# Reshaping a nanobody against ribosomal protein bS16

The target was bS16, a protein of the bacterial small ribosomal subunit: MSVKIRLKRMGSKKRPFYRMVVADERAPRDGRYIEEIGYYNPLTKDLKLDNEKAQSWIGNGAQPTDTARALLKKSGAIN

The starting binder was this nanobody: QVQLQESGGGLVQPGGSLRLSCAASGFTGDTYTESWVRQAPGEGREWVSVINVKNGRTYYVDSVKGRFTIARDNVKNTLYLLMDSLKSDDTAVYYCAKGVREKGGKYTWYWGQGTQVTVSS

Folding the sequences together gives this model.
């Protein structure tokens, strides 16, 4: 089994806000997580990720989802 | 030099209890995450429990919730996993793993050698 880096929705339907988290693959998408990487606000485009923490988790086998991967590329954590 | 040493594993019957310990020494960076990770033969690693050192937030994988408790002793620099109501599915090697933020911002992971837990009737 593996851990994922994925987005957890923290806001409401009309005001979405996301945390980027490390979570067990089997956990509900909006459930408990292992660790926090950062956040993304799609309304303001505010993006703040701890790139080195993300890189460390990827090096330990965490697999980003497609949406998390796109944000990590934008932040400079990955190519 | 950094050392992590696990102890407290063993053979127990279903429904039994164990306390795992992970003694740590030689760390100079900021420990950020302390965890217990287990691996059964032929299986991948499973992150069983995590404690965030800064704010004390804990995480448990669903299969151990209500049965396992992670705790740390800051004075002894020792991490614990209290395991109650053990089941055969808990049989694995249990590793202590620590994420450390080094000077310069790099994260480094340190792993112990593991301690065997066997739950068998």

The site combined strand residues V3, I34, E35 and E36 with a helix bearing E52, K53, S56, W57 and N60, bordered by loop residues such as R26, R32, Y33 and D50. At the start, the binder's framework W47 rested against target V3, I34 and W57. CDR1 met target E35 and K53, CDR2 covered target Y33 and I34, and CDR3 lay along the helix.

All structures and binding outcomes here came from computation, not experiment. Residues are numbered sequentially along each chain, without an antibody scheme. Each candidate was made from the best design so far, the baseline, and compared with it.

## 1. Y107E

The predicted binding outlook for Y107E was strongly negative. In CDR3, Y107 had hydrogen-bonded to target D50 and leaned against D50, E52 and K53. With glutamate there, the binder could not be placed reliably. Trading a broad ring for a negative charge beside acidic target residues was a plausible cause, and the change was dropped.

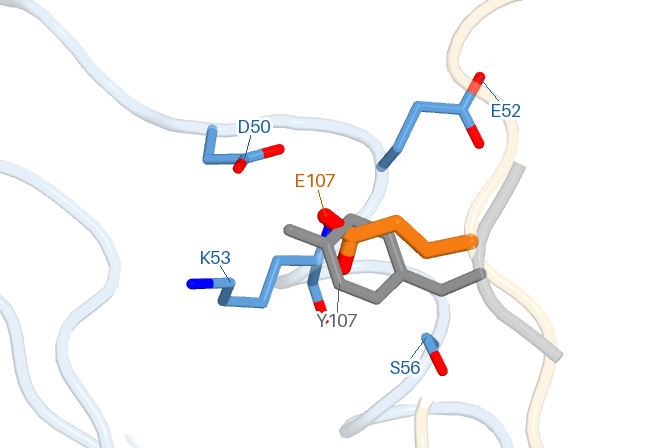
Y107E, with the old side chain in gray, the new one in orange, and target D50, E52, K53 and S56 in blue. Dashes in these pictures mark polar contacts in a single prediction; a bond that most other predictions lack is treated as absent in the text.

## 2. Y32W and N52R

The takeaway for Y32W with N52R: predicted binding improved. In CDR1, Y32 had rested on target E35 and K53, whereas tryptophan hydrogen-bonded to E35. In CDR2, N52 had lacked a steady partner, but the longer, positive arginine formed a salt bridge with that same glutamate.

Binder E46 lost contact with target M1, and binder R101 lost its salt bridge to target D50. Either change could have driven the gain, and both entered the baseline.

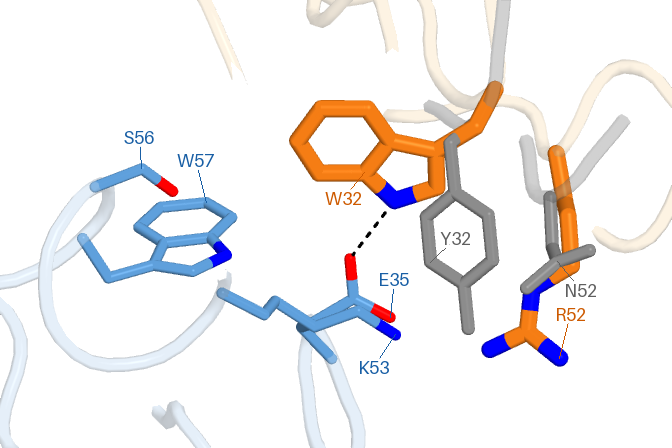
Y32W and N52R with target E35, K53, S56 and W57.

## 3. Y59F and Y107D

The candidate carrying Y59F and Y107D was predicted to be a far weaker binder than the baseline, and it had no dependable pose. CDR2's Y59 had lain against target Y33 and I34, and phenylalanine retained its ring. Suspicion therefore fell more on Y107D, which again put an acid where tyrosine had faced target D50 and E52, though the pair left this unproven. Neither was kept.

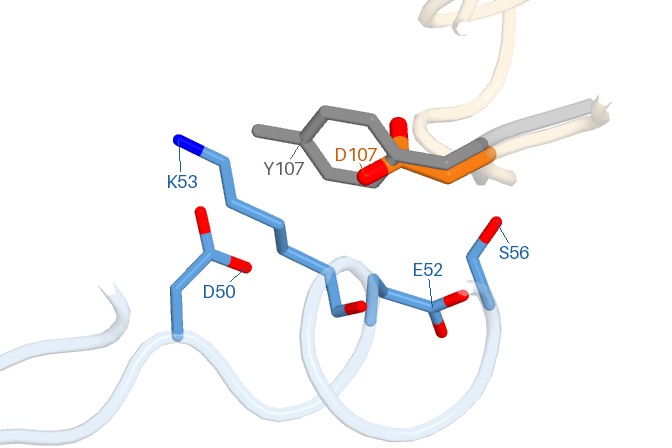
Y107D with target D50, E52, K53 and S56.

## 4. W109H

Where W109H was made, modelled affinity climbed. The CDR3 tryptophan had hydrogen-bonded to target S56 and packed against S56, W57 and N60. Histidine preserved all of this and added a backbone hydrogen bond to S56, suggesting that a smaller ring sat more comfortably on the helix.

Elsewhere, binder R101 regained target D50, binder W111 hydrogen-bonded to target N60, and binder Y107 switched its hydrogen bond from target D50 to E35. Binder W32 and R52 gave up their bonds to E35. W109H joined the baseline.

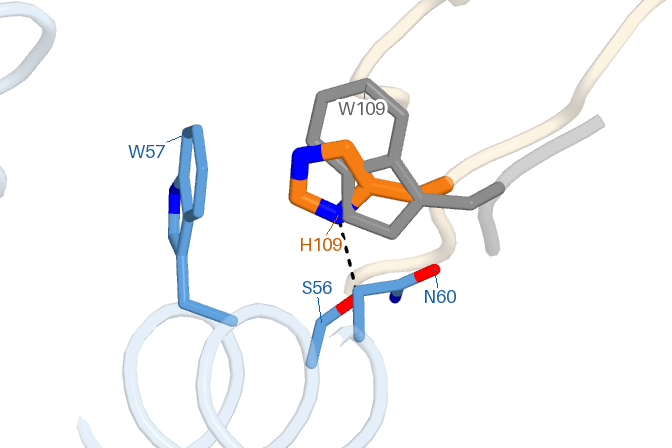
W109H with target S56, W57 and N60.

## 5. G99L and T108V

The short version for G99L with T108V: much worse predicted binding. In CDR3, G99 had made no steady target contact and T108 had only grazed target S56, so lost contacts did not explain why no reliable pose emerged. Replacing a flexible glycine or removing threonine's hydroxyl might have altered the loop's shape. The baseline stayed as it was.

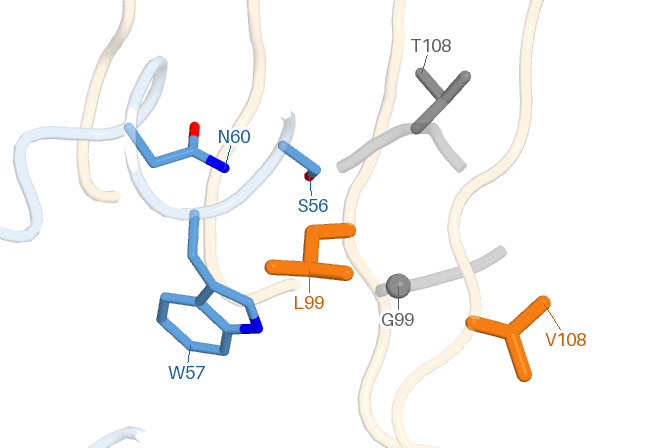
G99L and T108V with target S56, W57 and N60.

## 6. T33R

For T33R, the computed binding outlook was strongly negative. CDR1's T33 had rested against target E35, and arginine formed a salt bridge there while also reaching target W57. Binder W32 regained E35, and binder K106 made a backbone hydrogen bond to target E52.

However, binder V50 came off target I34, binder Y107 lost its bond to E35, and binder H109 lost its backbone bond to target S56. Accommodating the arginine may have cost more than its salt bridge returned. The candidate was set aside.

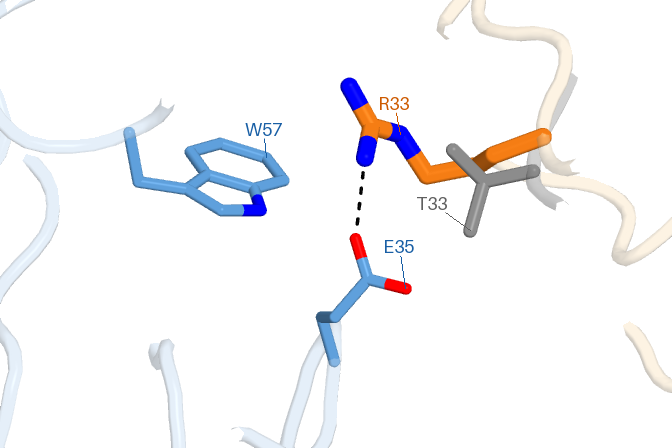
T33R with target E35 and W57.

## 7. W32D and H109N

The takeaway for W32D with H109N: predicted binding deteriorated sharply. Binder W32 had leaned on target K53, and aspartate formed a salt bridge with that lysine but sat near the like charge of target E35. Binder N109 kept a hydrogen bond to target S56 without histidine's packing along the helix.

Binder R52 recovered its bridge to E35, while binder V50 lost target I34. Repulsion and reduced packing could both have contributed, and neither change was kept.

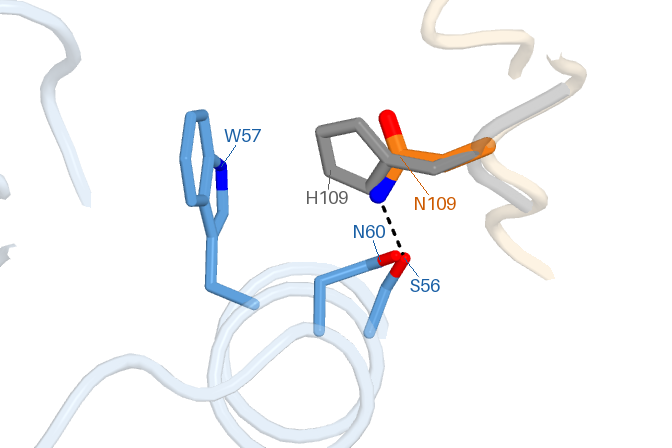
H109N with target S56, W57 and N60.

## 8. T33R and G99L

The candidate combining T33R and G99L was a stronger predicted binder than the baseline. Binder R33 kept threonine's contact with target E35 and formed salt bridges with E35 and E36. Binder L99 settled against target W57, where glycine had offered no steady contact. Binder Y107 moved its hydrogen bond back to target D50, which binder R101 released, and binder H109 traded its backbone bond to target S56 for a hydrogen bond to N60.

T33R alone had fared badly on this same baseline, so adding leucine reversed its effect. Perhaps leucine's place on W57 steered the arginine toward the glutamates. G99L was never tried alone, and the pair went forward together.

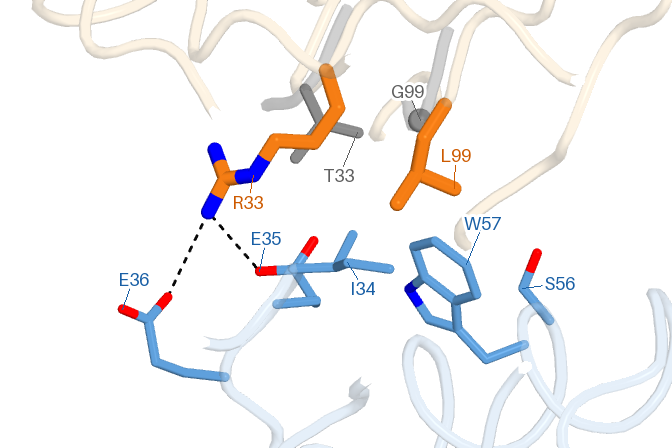
T33R and G99L with target I34, E35, E36, S56 and W57.

## 9. H109Q

Where H109Q was made, predicted affinity fell steeply. Glutamine reproduced histidine's hydrogen bonds to target S56 and N60, but not its packing against S56, W57 and N60. Binder W32 also left target K53, and binder R33 and R52 lost their salt bridges to target E36. Hydrogen bonding apparently could not substitute for a ring here, and H109 stayed.

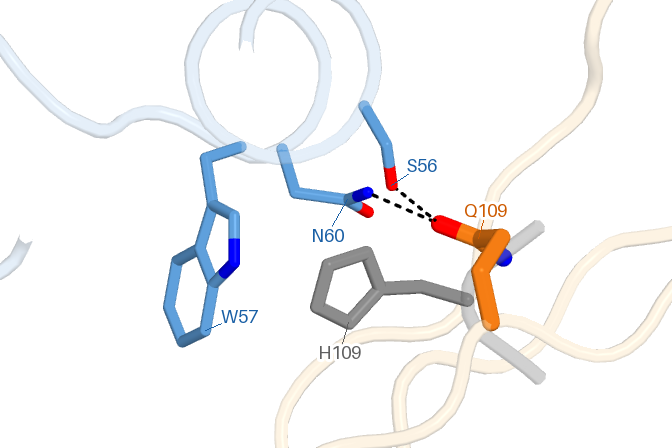
H109Q with target S56, W57 and N60.

## 10. R33Y and V50S

The short version for R33Y with V50S: much worse expected binding. No trustworthy pose emerged. Tyrosine removed the charge that had paired with target E35 and E36, while serine put a small polar group where CDR2's V50 had met the hydrophobic target I34. Either loss might have been enough, and both changes were discarded.

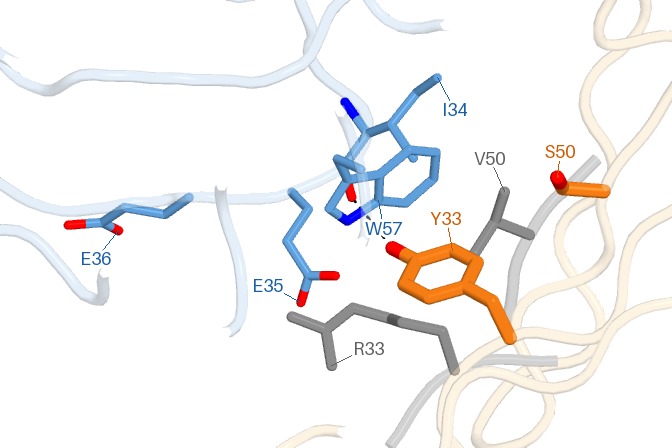
R33Y and V50S with target I34, E35, E36 and W57.

## 11. K54E and H109F

The predicted binding outlook for K54E with H109F was about neutral. Position 54 in CDR2 had no steady target partner with either charge. Binder F109 gave up histidine's hydrogen bonds but still lay against target S56, W57 and N60.

Set beside H109Q, this suggested that ring packing mattered more than hydrogen bonding, provided K54E was not masking a cost. With no gain, the baseline was retained.

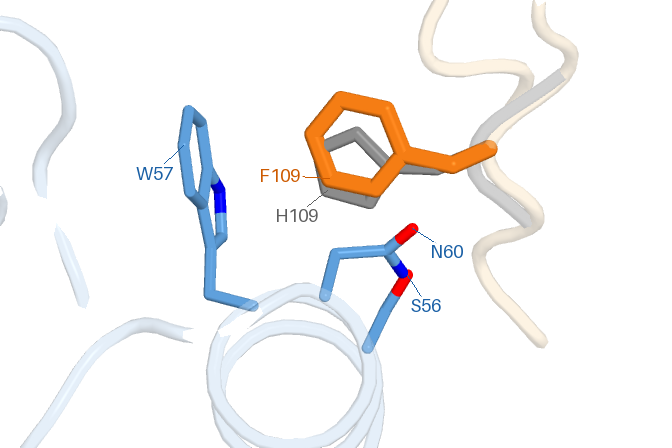
H109F with target S56, W57 and N60.

## 12. V50Y and K106F

The takeaway for V50Y with K106F: modelled binding deteriorated badly, and the binder's placement became uncertain. Binder V50 had fitted against target I34, where tyrosine may have been too bulky. CDR3's K106 had only brushed target E52, though its positive charge might have suited that acidic neighborhood. The effects could not be separated, and neither change stayed.

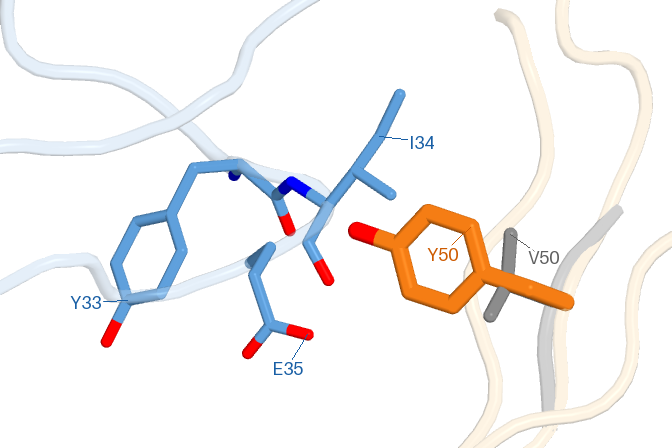
V50Y laid onto the earlier design's pose, with target Y33, I34 and E35.

## 13. R52V and H109L

The candidate with R52V and H109L was predicted to bind far more weakly than the baseline, with no convincing pose. Valine could not supply binder R52's salt bridge to target E36. Leucine offered neither the flat ring nor the hydrogen bonds that binder H109 had presented to the target helix. Both were plausible costs, and the pair was dropped.

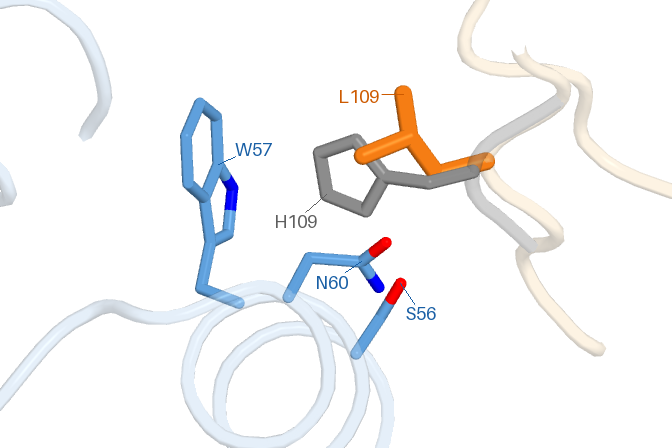
H109L laid onto the earlier design's pose, with target S56, W57 and N60.

## 14. W32R and V50M

Where W32R and V50M were made, computed affinity dropped sharply, and the pose shifted. Binder W32 had engaged target E35 and K53, but arginine paired with target E52 instead. At binder position 50, methionine lay on target S56 and W57 rather than I34.

New contacts, including a hydrogen bond from binder Y59 to target E35, apparently did not compensate for losses such as the salt bridges from binder R33 to target E36 and binder E46 to target R26. Neither change was carried forward.

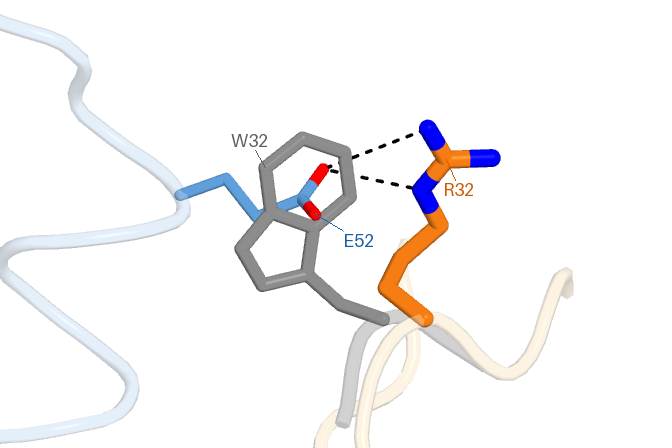
W32R with target E52, the old binder laid onto the new pose.

## 15. R52K and Y59R

The short version for R52K with Y59R: much worse predicted binding, in a different pose. Binder K52 kept arginine's charge, yet had no steady contact to replace the bridge to target E36. Binder R59 hydrogen-bonded to the backbone of target G59, whereas tyrosine had covered target Y33 and I34. CDR2 seemed to have lost its hold on that stretch, and the baseline stood.

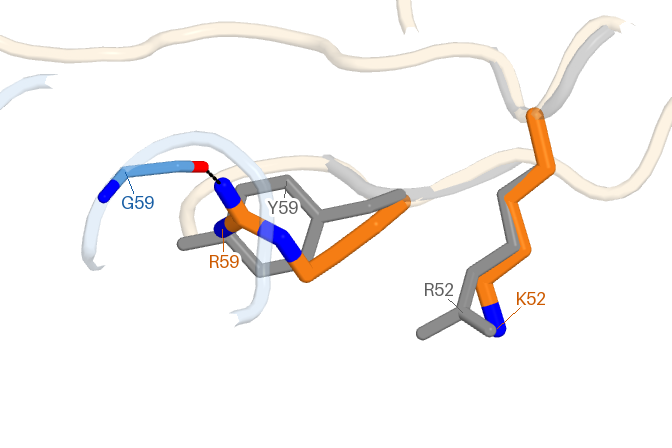
Y59R and R52K with target G59, the old binder laid onto the new pose.

## 16. R33K and Y59F

For R33K with Y59F, the modelled binding outlook was strongly negative. Although both changes were conservative, no reliable pose remained. Lysine may have been unable to span target E35 and E36 as arginine's broad tip had. But Y59F, facing target Y33 and I34, had also appeared in candidate 3, so its missing hydroxyl could have mattered. Neither was kept.

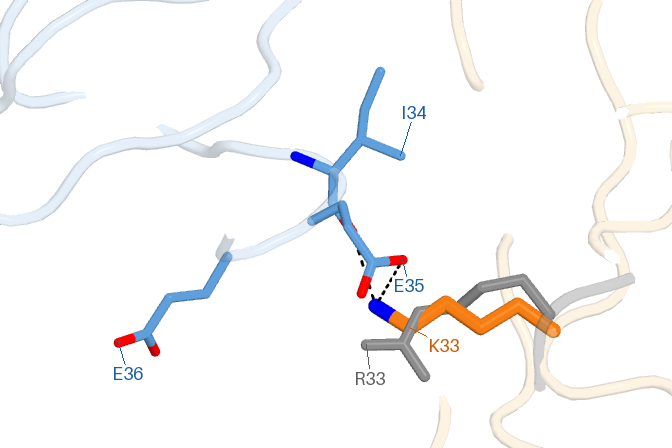
R33K with target I34, E35 and E36.

## 17. Y107G and H109L

The takeaway for Y107G with H109L: expected binding deteriorated greatly. Binder Y107 had contacted target D50, E52, K53 and S56, and binder H109 had continued along the helix to W57 and N60. Removing both rings probably stripped CDR3 of much of its grip. The binder could not be positioned with confidence, and the pair was rejected.

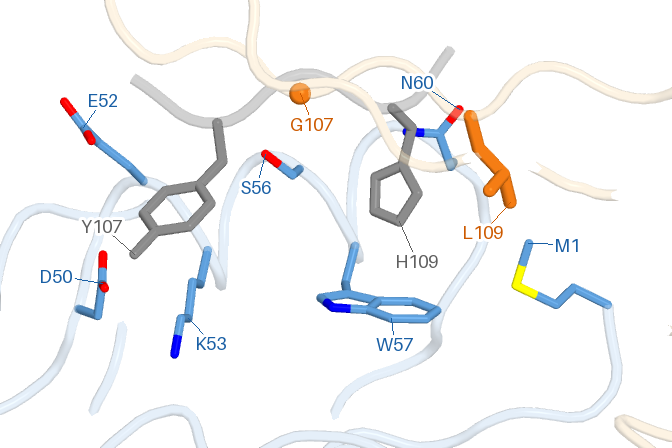
Y107G and H109L with target D50, E52, K53, S56, W57 and N60.

## 18. Y59V and H109T

The candidate bearing Y59V and H109T was a far weaker predicted binder than the baseline and lacked a credible pose. Short, branched side chains replaced the ring facing target Y33 and I34 and the ring facing target S56, W57 and N60. Lost packing at either place could explain the result, and the baseline was unchanged.

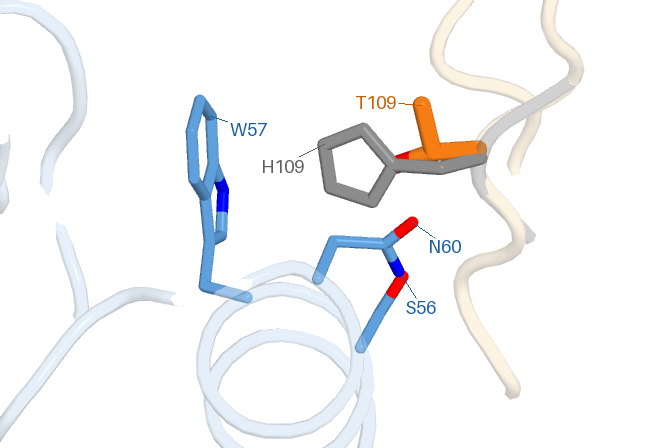
H109T laid onto the earlier design's pose, with target S56, W57 and N60.

## The resulting design

Candidate 8 was the best overall, carrying Y32W, T33R, N52R, G99L and W109H. Its predicted binding was far better than the starting design's, and its interface was modelled with confidence.

Its sequence was: QVQLQESGGGLVQPGGSLRLSCAASGFTGDTWRESWVRQAPGEGREWVSVIRVKNGRTYYVDSVKGRFTIARDNVKNTLYLLMDSLKSDDTAVYYCAKLVREKGGKYTHYWGQGTQVTVSS

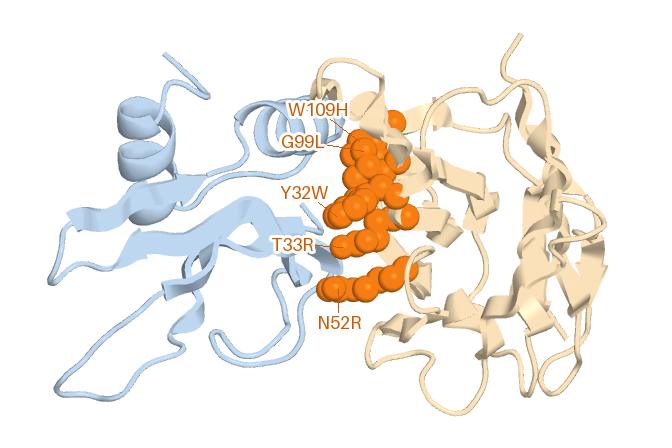
The whole final complex, with the target in pale blue, the binder in pale orange, and side chains that differ from the start as orange spheres.

## What bS16 wants from a binder

At the target's acidic E35 and E36, the predictions favored arginines at binder positions 33 and 52, with binder W32 donating a hydrogen bond to E35. R33 helped only alongside L99, which rested on target W57. Candidates carrying lysine at 33 or 52 fared poorly, though each had another change.

Along the target helix, they favored tyrosine at binder position 107 and a compact aromatic ring at 109. Histidine beat tryptophan, phenylalanine appeared comparable to histidine, and glutamine fell far short despite its hydrogen bonds.

Around target I34, the favored design kept the hydrophobic side chains of binder W47, V50 and Y59. Framework E46 and D62 added salt bridges to target R26 and R32, respectively, although no framework position was varied.

The predictions argued against an acid at binder position 107 and against removing the ring at 109. Less directly, since those changes came in pairs, they also disfavored a charge at 32 and the replacements tried for V50 and Y59. A new salt bridge was no guarantee of better predicted binding when packing elsewhere was lost.